Interviewer: An arginine sits beside a tyrosine on a strand in the site on our target, a WYL domain-containing protein from Cohnella. The binder is an antibody Fv, with its heavy chain (HC) and light chain (LC) each numbered sequentially.

Target: MSIEKCIGRIVDIIYQDSKGIITKRQINVYRIADGKVRAFDTAKQSFRSLSISGILAIQPVGRYVG

Starting design: VH: QVHLQQSGAELMKPGASVKISCKATGYTITNSALEWVKQRPGHGLEWLGEIVAYEGDIHYNEKFKGKATFTTDTSSNTAYMQLSSLTSEDSAVYYCSRPGGILLMDYWGQGTSVTVSS VL: DIVMTQATPSIPVTPGESVSISCRSNKSYLNYDGNENIYWFLQRPGQSPRLLIFRASNRASGVPDRFSGSGSGTAFTLRISRVEAADVGIYFCLQIDENGNTFGAGTKLELK

Modelled complex:
Amino acid sequence: MSIEKCIGRIVDIIYQDSKGIITKRQINVYRIADGKVRAFDTAKQSFRSLSISGILAIQPVGRYVG
Amino acid sequence: QVHLQQSGAELMKPGASVKISCKATGYTITNSALEWVKQRPGHGLEWLGEIVAYEGDIHYNEKFKGKATFTTDTSSNTAYMQLSSLTSEDSAVYYCSRPGGILLMDYWGQGTSVTVSS
Amino acid sequence: DIVMTQATPSIPVTPGESVSISCRSNKSYLNYDGNENIYWFLQRPGQSPRLLIFRASNRASGVPDRFSGSGSGTAFTLRISRVEAADVGIYFCLQIDENGNTFGAGTKLELK
């Protein structure tokens, strides 16, 4: 599954940042642009721009109901 | 409570530049994205692009590259959009908007009217 | 590029009627769960747009249940049952993809 198919959804990802640190993040993806994922990080309560190349794994959390 | 307050109406001459502000209250602008939208009379809405303030990453709608420039000032909690080389085609109401966590474009400013004289 | 078509520019209504507003895309954009990233907005006279429906069929917070969205693929509908005077305005659909946001031209709902 590619992250481009997750727009408007909440997913868990395994993410490696530019320093090589690997974390698990729960994000709500709202846009894919310029090799980046624009997302709301639920733990940080903050909008972030993540590199697609840093995404090592993706797992859907479930159907979003608003 | 999230609020976006935009600067007032602008009457501009062709060829000039204008800078529109969007002041955020109820949240820290660094924690969010901000999007800009153009609305001309008789036309629909046109998305100009977005800035993710934490990283400073910007994505412009290709149609508006070179016309619009987005910036933020964290000390004043304010986002800006500058329009360059104004023509009558730039006469419009311009909105800022931000997502509401999981909702696209959930909060909107009140709009800023820009009128470019012929 | 995405083109969002709202074929009907204006719909006259009488309060209490039910109406449907159509939106059609020239491209289908499907998430992993088969749902579209289609949004509906209302702009009342003199006001900023307000989000009504996200991801084709989900009502935003505070939106009455007489508003409902449906559709899939390239064809989408906003239905308004028991129209009220406060529902007057311009309704825009929006599709999001990797290049950004694309709005339809709008459908004006106005009183007869």

How does it meet that arginine?

Designer: All structures and outcomes here are computed predictions about the interface, not measurements. The arginine, target R31, forms salt bridges with HC E35 and E50, packs against HC W47 and hydrogen-bonds to LC N101. Each variant is compared with the incumbent, the best design so far.

Interviewer: What does HC D57N do?

Designer: It is predicted to weaken binding. In CDR-H2, D57 forms a salt bridge with target K36 and a hydrogen bond with target S49. Asparagine keeps the shape but drops the charge, and the variant has no reliable pose, which suggests the charge matters.

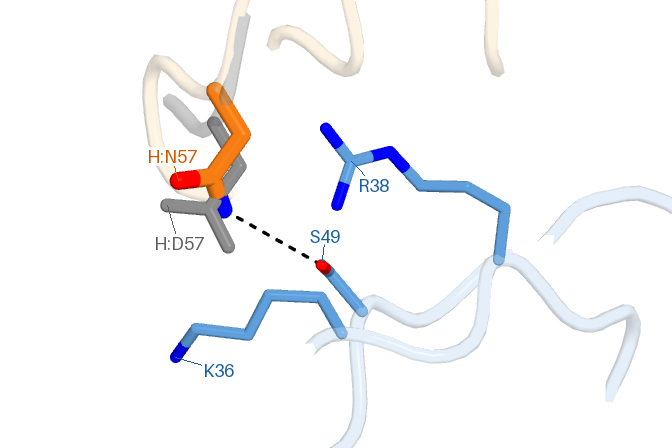
HC D57N near target K36, R38 and S49, with the old side chain gray, the new one orange and target residues blue. Each close-up shows one of several predicted models, with close polar atoms joined by dashes; some don't hold up in repeat predictions, and the text doesn't count them.

Interviewer: And LC Y29L with LC Y32M?

Designer: That variant scores below the incumbent. In CDR-L1, Y29 hydrogen-bonds to the backbone of target E4 and packs against target I7, whereas leucine makes no lasting contact. Y32 lies across target M1, K5, C6, R9 and P60, while methionine keeps only K5. Either mutation could be responsible.

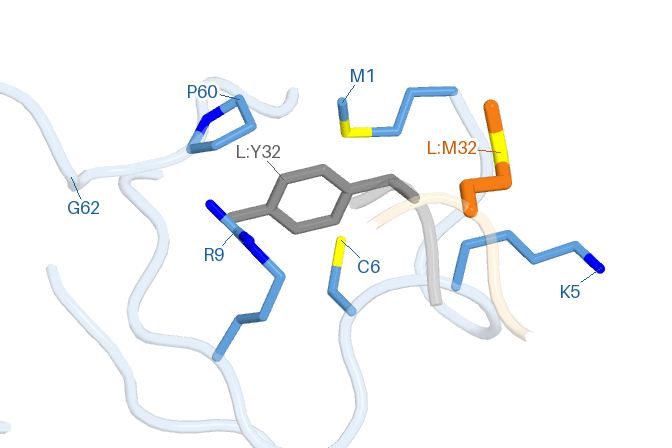
LC Y32M with target M1, K5, C6, R9 and P60.

Interviewer: What about HC S32L with HC V52I?

Designer: This is a better predicted binder and becomes the incumbent. In CDR-H1, leucine only grazes target F47, as serine does. In CDR-H2, isoleucine meets the same target residues as valine, R38, R48 and S49, perhaps filling the space more fully. HC R98 gains packing on target F47, and HC I102 on target G8 and R9, though some hydrogen bonds disappear. The credit belongs to the pair.

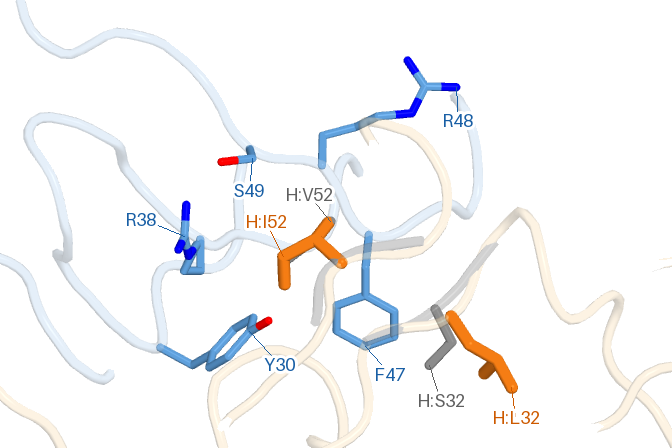
HC V52I and S32L with target Y30, R38, F47, R48 and S49.

Interviewer: How does HC P99T fare?

Designer: It underperforms in silico. This CDR-H3 proline packs against target Y30 and F47, and threonine keeps only Y30. The pose shifts, breaking the HC N31 hydrogen bond to target S46 and the HC E35 salt bridge to target R31. Proline's rigid ring may hold the loop in register.

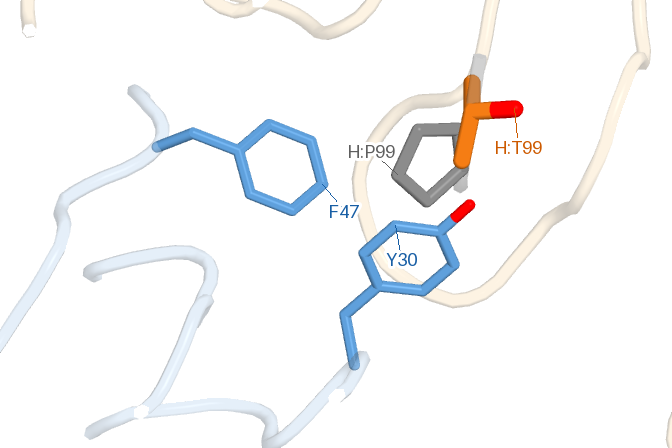
HC P99T beside target Y30 and F47.

Interviewer: What comes of LC Y32G with LC E98S?

Designer: Together they are predicted to strengthen binding, and both are kept. Glycine gives up the tyrosine's broad contact and merely brushes target K5, so that ring appears dispensable. In CDR-L3, serine, like glutamate, only skims target I32 and A33, but neighboring LC D97 gains a backbone hydrogen bond to target R31. Smaller residues may let the loops settle differently, though the contacts give no clear explanation.

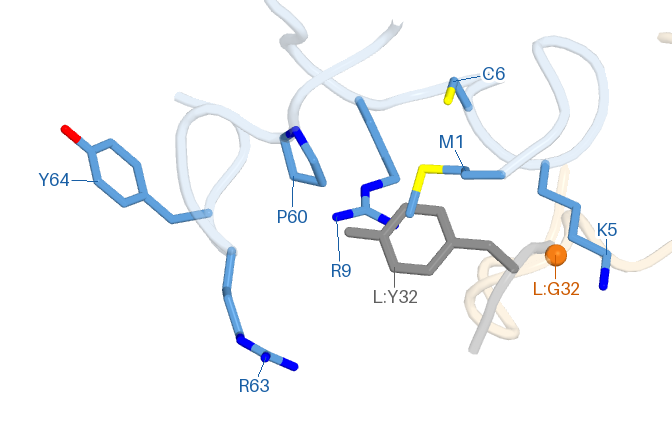
LC Y32G with target M1, K5, C6, R9 and P60.

Interviewer: And HC P99M with LC G100S?

Designer: The pair is predicted to be harmful. Methionine packs against target Y30 and F47, where proline in this incumbent just brushes F47. LC serine preserves glycine's backbone hydrogen bond to target R31. However, HC N31 loses its hydrogen bond to target S46, and HC E50 its salt bridge to target R38. The added packing seems not to repay those losses.

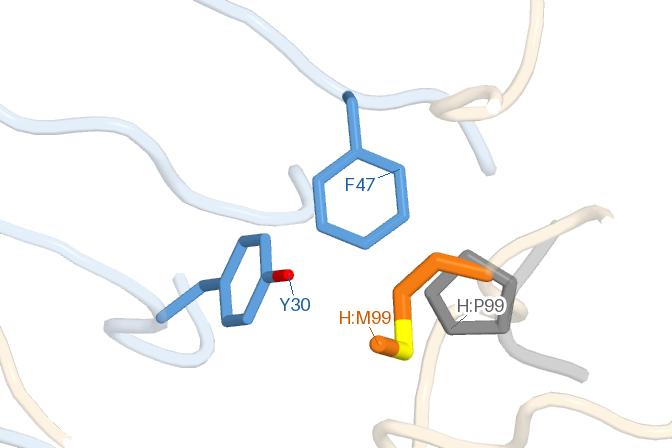
HC P99M beside target Y30 and F47.

Interviewer: What does LC N101S do?

Designer: It outperforms the incumbent in silico and replaces it. Both side chains hydrogen-bond to target R31 from CDR-L3, but the shorter serine may fit more comfortably beside the arginine. HC E50 gains packing on target R38, and HC I102 regains target G8 and R9, while some hydrogen bonds elsewhere go.

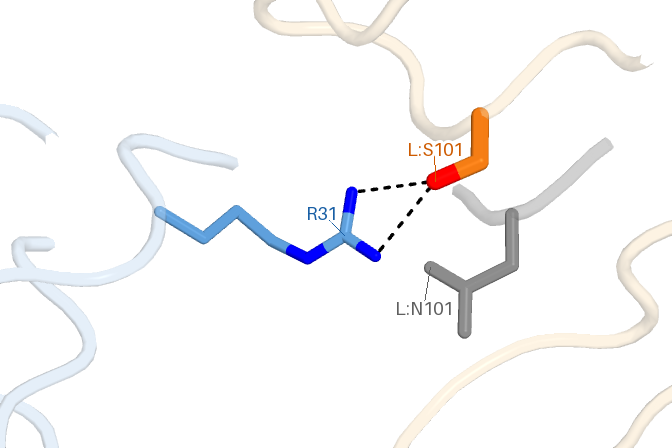
LC N101S beside target R31.

Interviewer: What about HC A33I?

Designer: It is a much poorer predicted binder. This CDR-H1 alanine packs against target F47, and isoleucine reaches target Y30 too. But HC E35 loses its salt bridge to target R31, HC R98 leaves F47, and HC P99 leaves Y30. The branched side chain probably crowds its neighbors out of place.

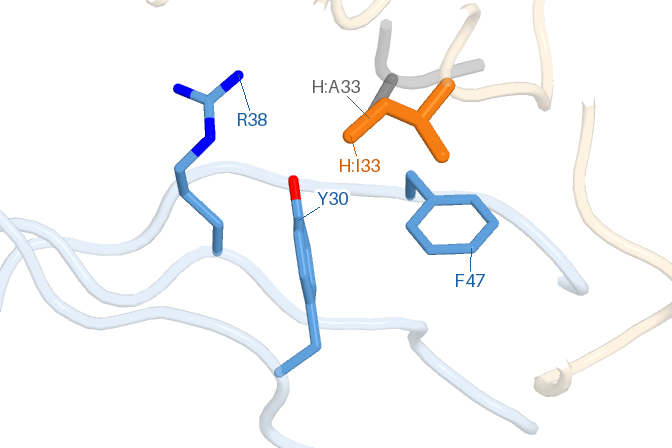
HC A33I with target Y30, R38 and F47.

Interviewer: And HC P99T with HC L104P?

Designer: That scores far below the incumbent. Threonine keeps contact with target Y30 and F47 here. L104, also in CDR-H3, packs against target Y30 and R31, whereas proline hardly reaches Y30. HC N31 comes away from target S46, and the HC E35 salt bridge breaks. Losing the leucine plausibly compounds the cost of P99T.

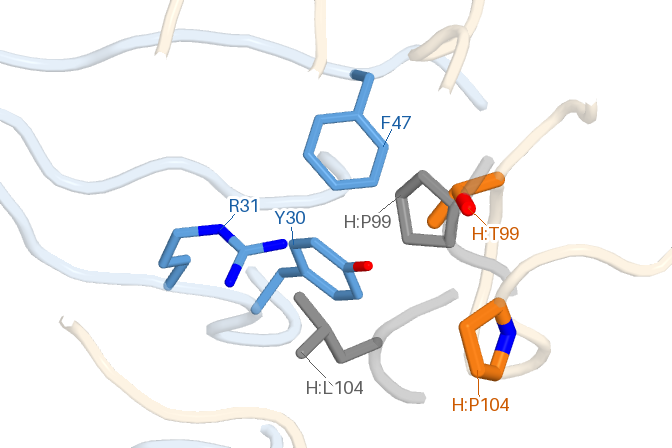
HC P99T and L104P with target Y30, R31 and F47.

Interviewer: How does HC G101P fare?

Designer: It is predicted to weaken binding. This CDR-H3 glycine lightly touches target N28, Y30, F40 and F47. Proline packs against F40, but HC I102 leaves target G8 and R9, and HC D57 loses its salt bridge to target K36. The loop may need glycine's backbone freedom.

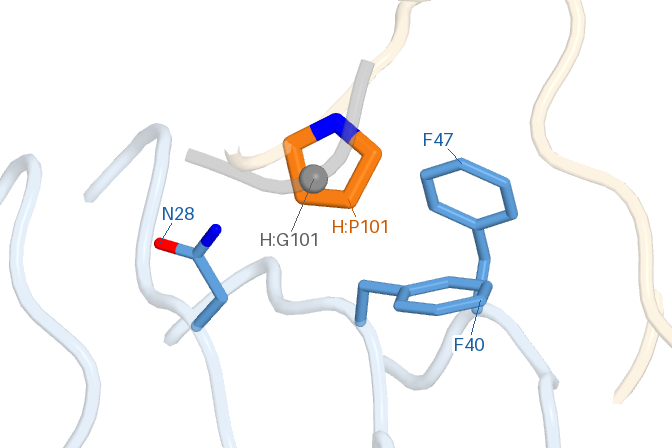
HC G101P with target N28, F40 and F47.

Interviewer: What comes of LC N37L with LC D97L?

Designer: The variant underperforms in silico. In CDR-L1, leucine packs against target I7, which asparagine only grazes. In CDR-L3, position 97 stays at the fringe of target I32 and now skims target R31. The contacts don't explain the decline.

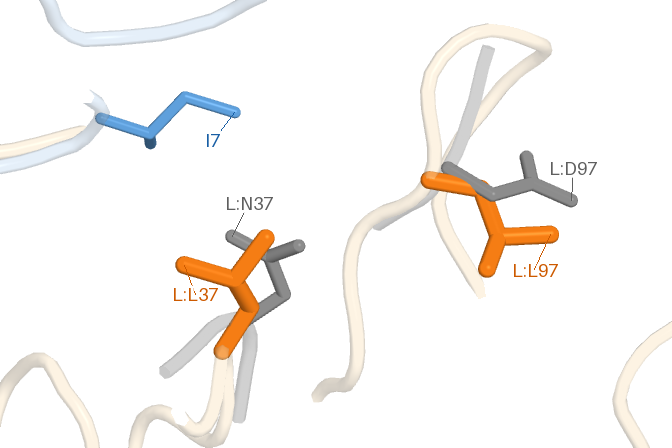
LC D97L and N37L with target I7.

Interviewer: And HC G101P with LC D97L?

Designer: It is a poorer predicted binder. LC L97 adds a hydrogen bond to target R31, but through its backbone, which needs no leucine. The proline only brushes target N28, while HC P99 loses target Y30 and HC I102 loses target G8. That fits the result for G101P alone.

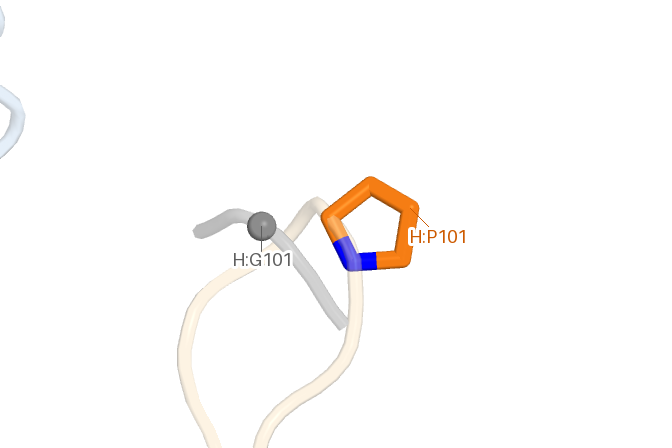
HC G101P, with the old binder laid onto the new pose and no target residue near enough to draw.

Interviewer: What does LC N99S do?

Designer: It is predicted to be harmless, scoring about level with the incumbent, which stays. Neither residue at this CDR-L3 position makes persistent contact with the target.

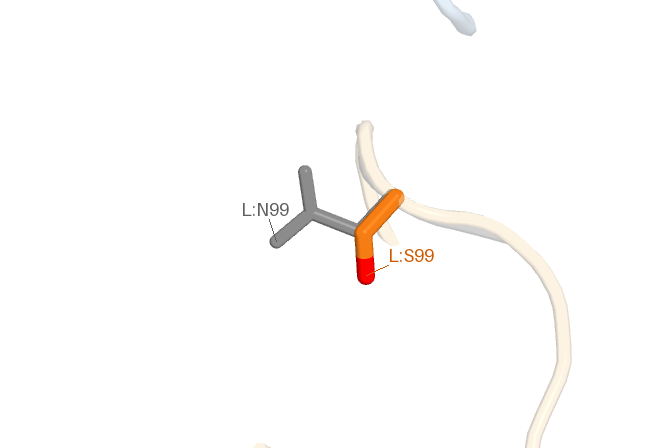
LC N99S, with no target residue near enough to draw.

Interviewer: What about HC A33I with HC D57N?

Designer: They are predicted to be very harmful. In the incumbent, A33 rests against target F47, and D57 forms salt bridges with both target K36 and R38. The variant has no dependable pose to inspect, but each mutation is also unfavorable alone.

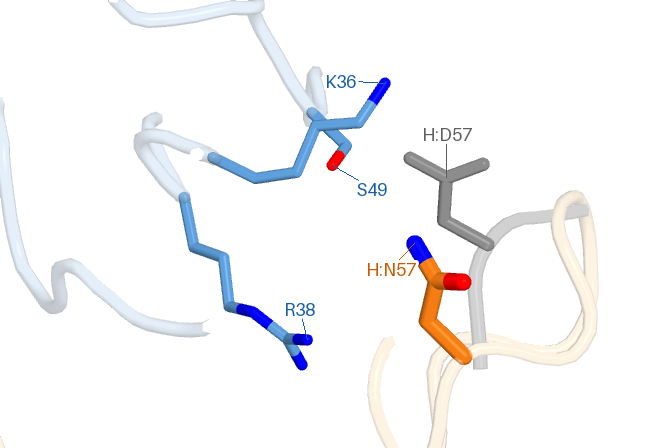
HC D57N near target K36, R38 and S49.

Interviewer: And HC E35L with LC S98V?

Designer: That variant scores far below the incumbent, and its placement is uncertain. In the incumbent, E35 in CDR-H1 pairs with target R31, and S98 makes a backbone hydrogen bond with target D34. Leucine cannot form a salt bridge, so lost charge is a likely cause, though valine may contribute.

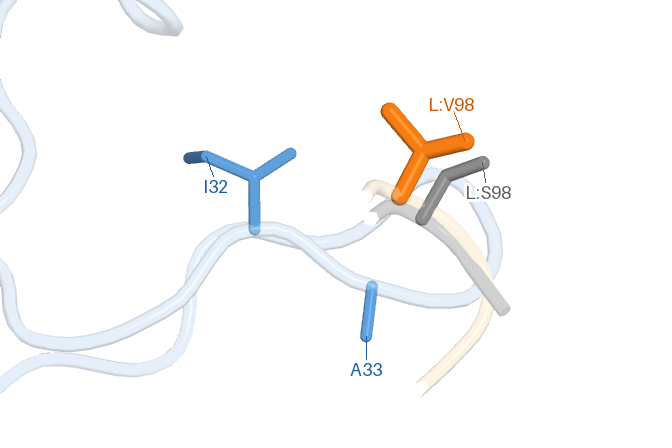
LC S98V near target I32 and A33, with the variant laid onto the earlier design's pose.

Interviewer: How does HC P99T with LC N99S fare?

Designer: It is a much poorer predicted binder. Threonine still packs against target Y30 and F47, and LC position 99 stays clear of the target. Yet HC N31 again loses target S46, and HC E50 loses packing on target R38. Since N99S is neutral alone, P99T is the likelier cause, though the contacts don't explain so large a drop.

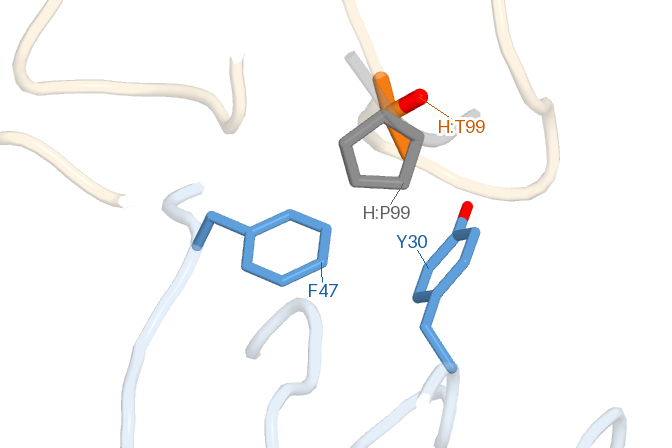
HC P99T beside target Y30 and F47.

Interviewer: Which design is best overall?

Designer: The one carrying HC S32L and V52I with LC Y32G, E98S and N101S. It is a far better predicted binder than the start, with a confidently modelled interface.

Final design: VH: QVHLQQSGAELMKPGASVKISCKATGYTITNLALEWVKQRPGHGLEWLGEIIAYEGDIHYNEKFKGKATFTTDTSSNTAYMQLSSLTSEDSAVYYCSRPGGILLMDYWGQGTSVTVSS VL: DIVMTQATPSIPVTPGESVSISCRSNKSYLNGDGNENIYWFLQRPGQSPRLLIFRASNRASGVPDRFSGSGSGTAFTLRISRVEAADVGIYFCLQIDSNGSTFGAGTKLELK

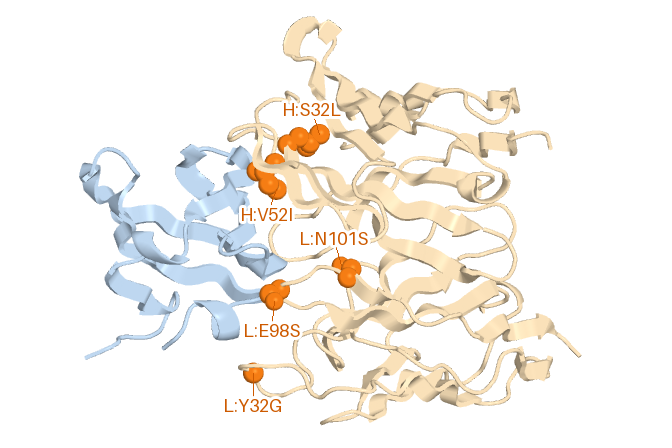
The final complex, with the target pale blue, the binder pale orange and side chains that differ from the start as orange spheres.

Interviewer: So what does this target want from a binder?

Designer: The predictions favor acidic side chains, HC E35, E50 and D57, facing target R31, R38 and K36. R31 also takes packing from HC W47 and L104, and a hydrogen bond from a small polar residue, LC S101.

Around target Y30 and F47, they favor a compact fit: alanine at HC 33, proline at HC 99 and glycine at HC 101. Alongside, HC N31 hydrogen-bonds to target S46, and the aliphatic HC I52 and I102 cover target R48 and S49, and G8 and R9, respectively. LC 32 need not be aromatic, and LC 99 accepts asparagine or serine.

The predictions argue against neutralizing the acids, enlarging HC A33, replacing HC P99 or stiffening HC G101. Extra hydrophobic contact repeatedly fails to help when the surrounding salt bridges and hydrogen bonds are disturbed.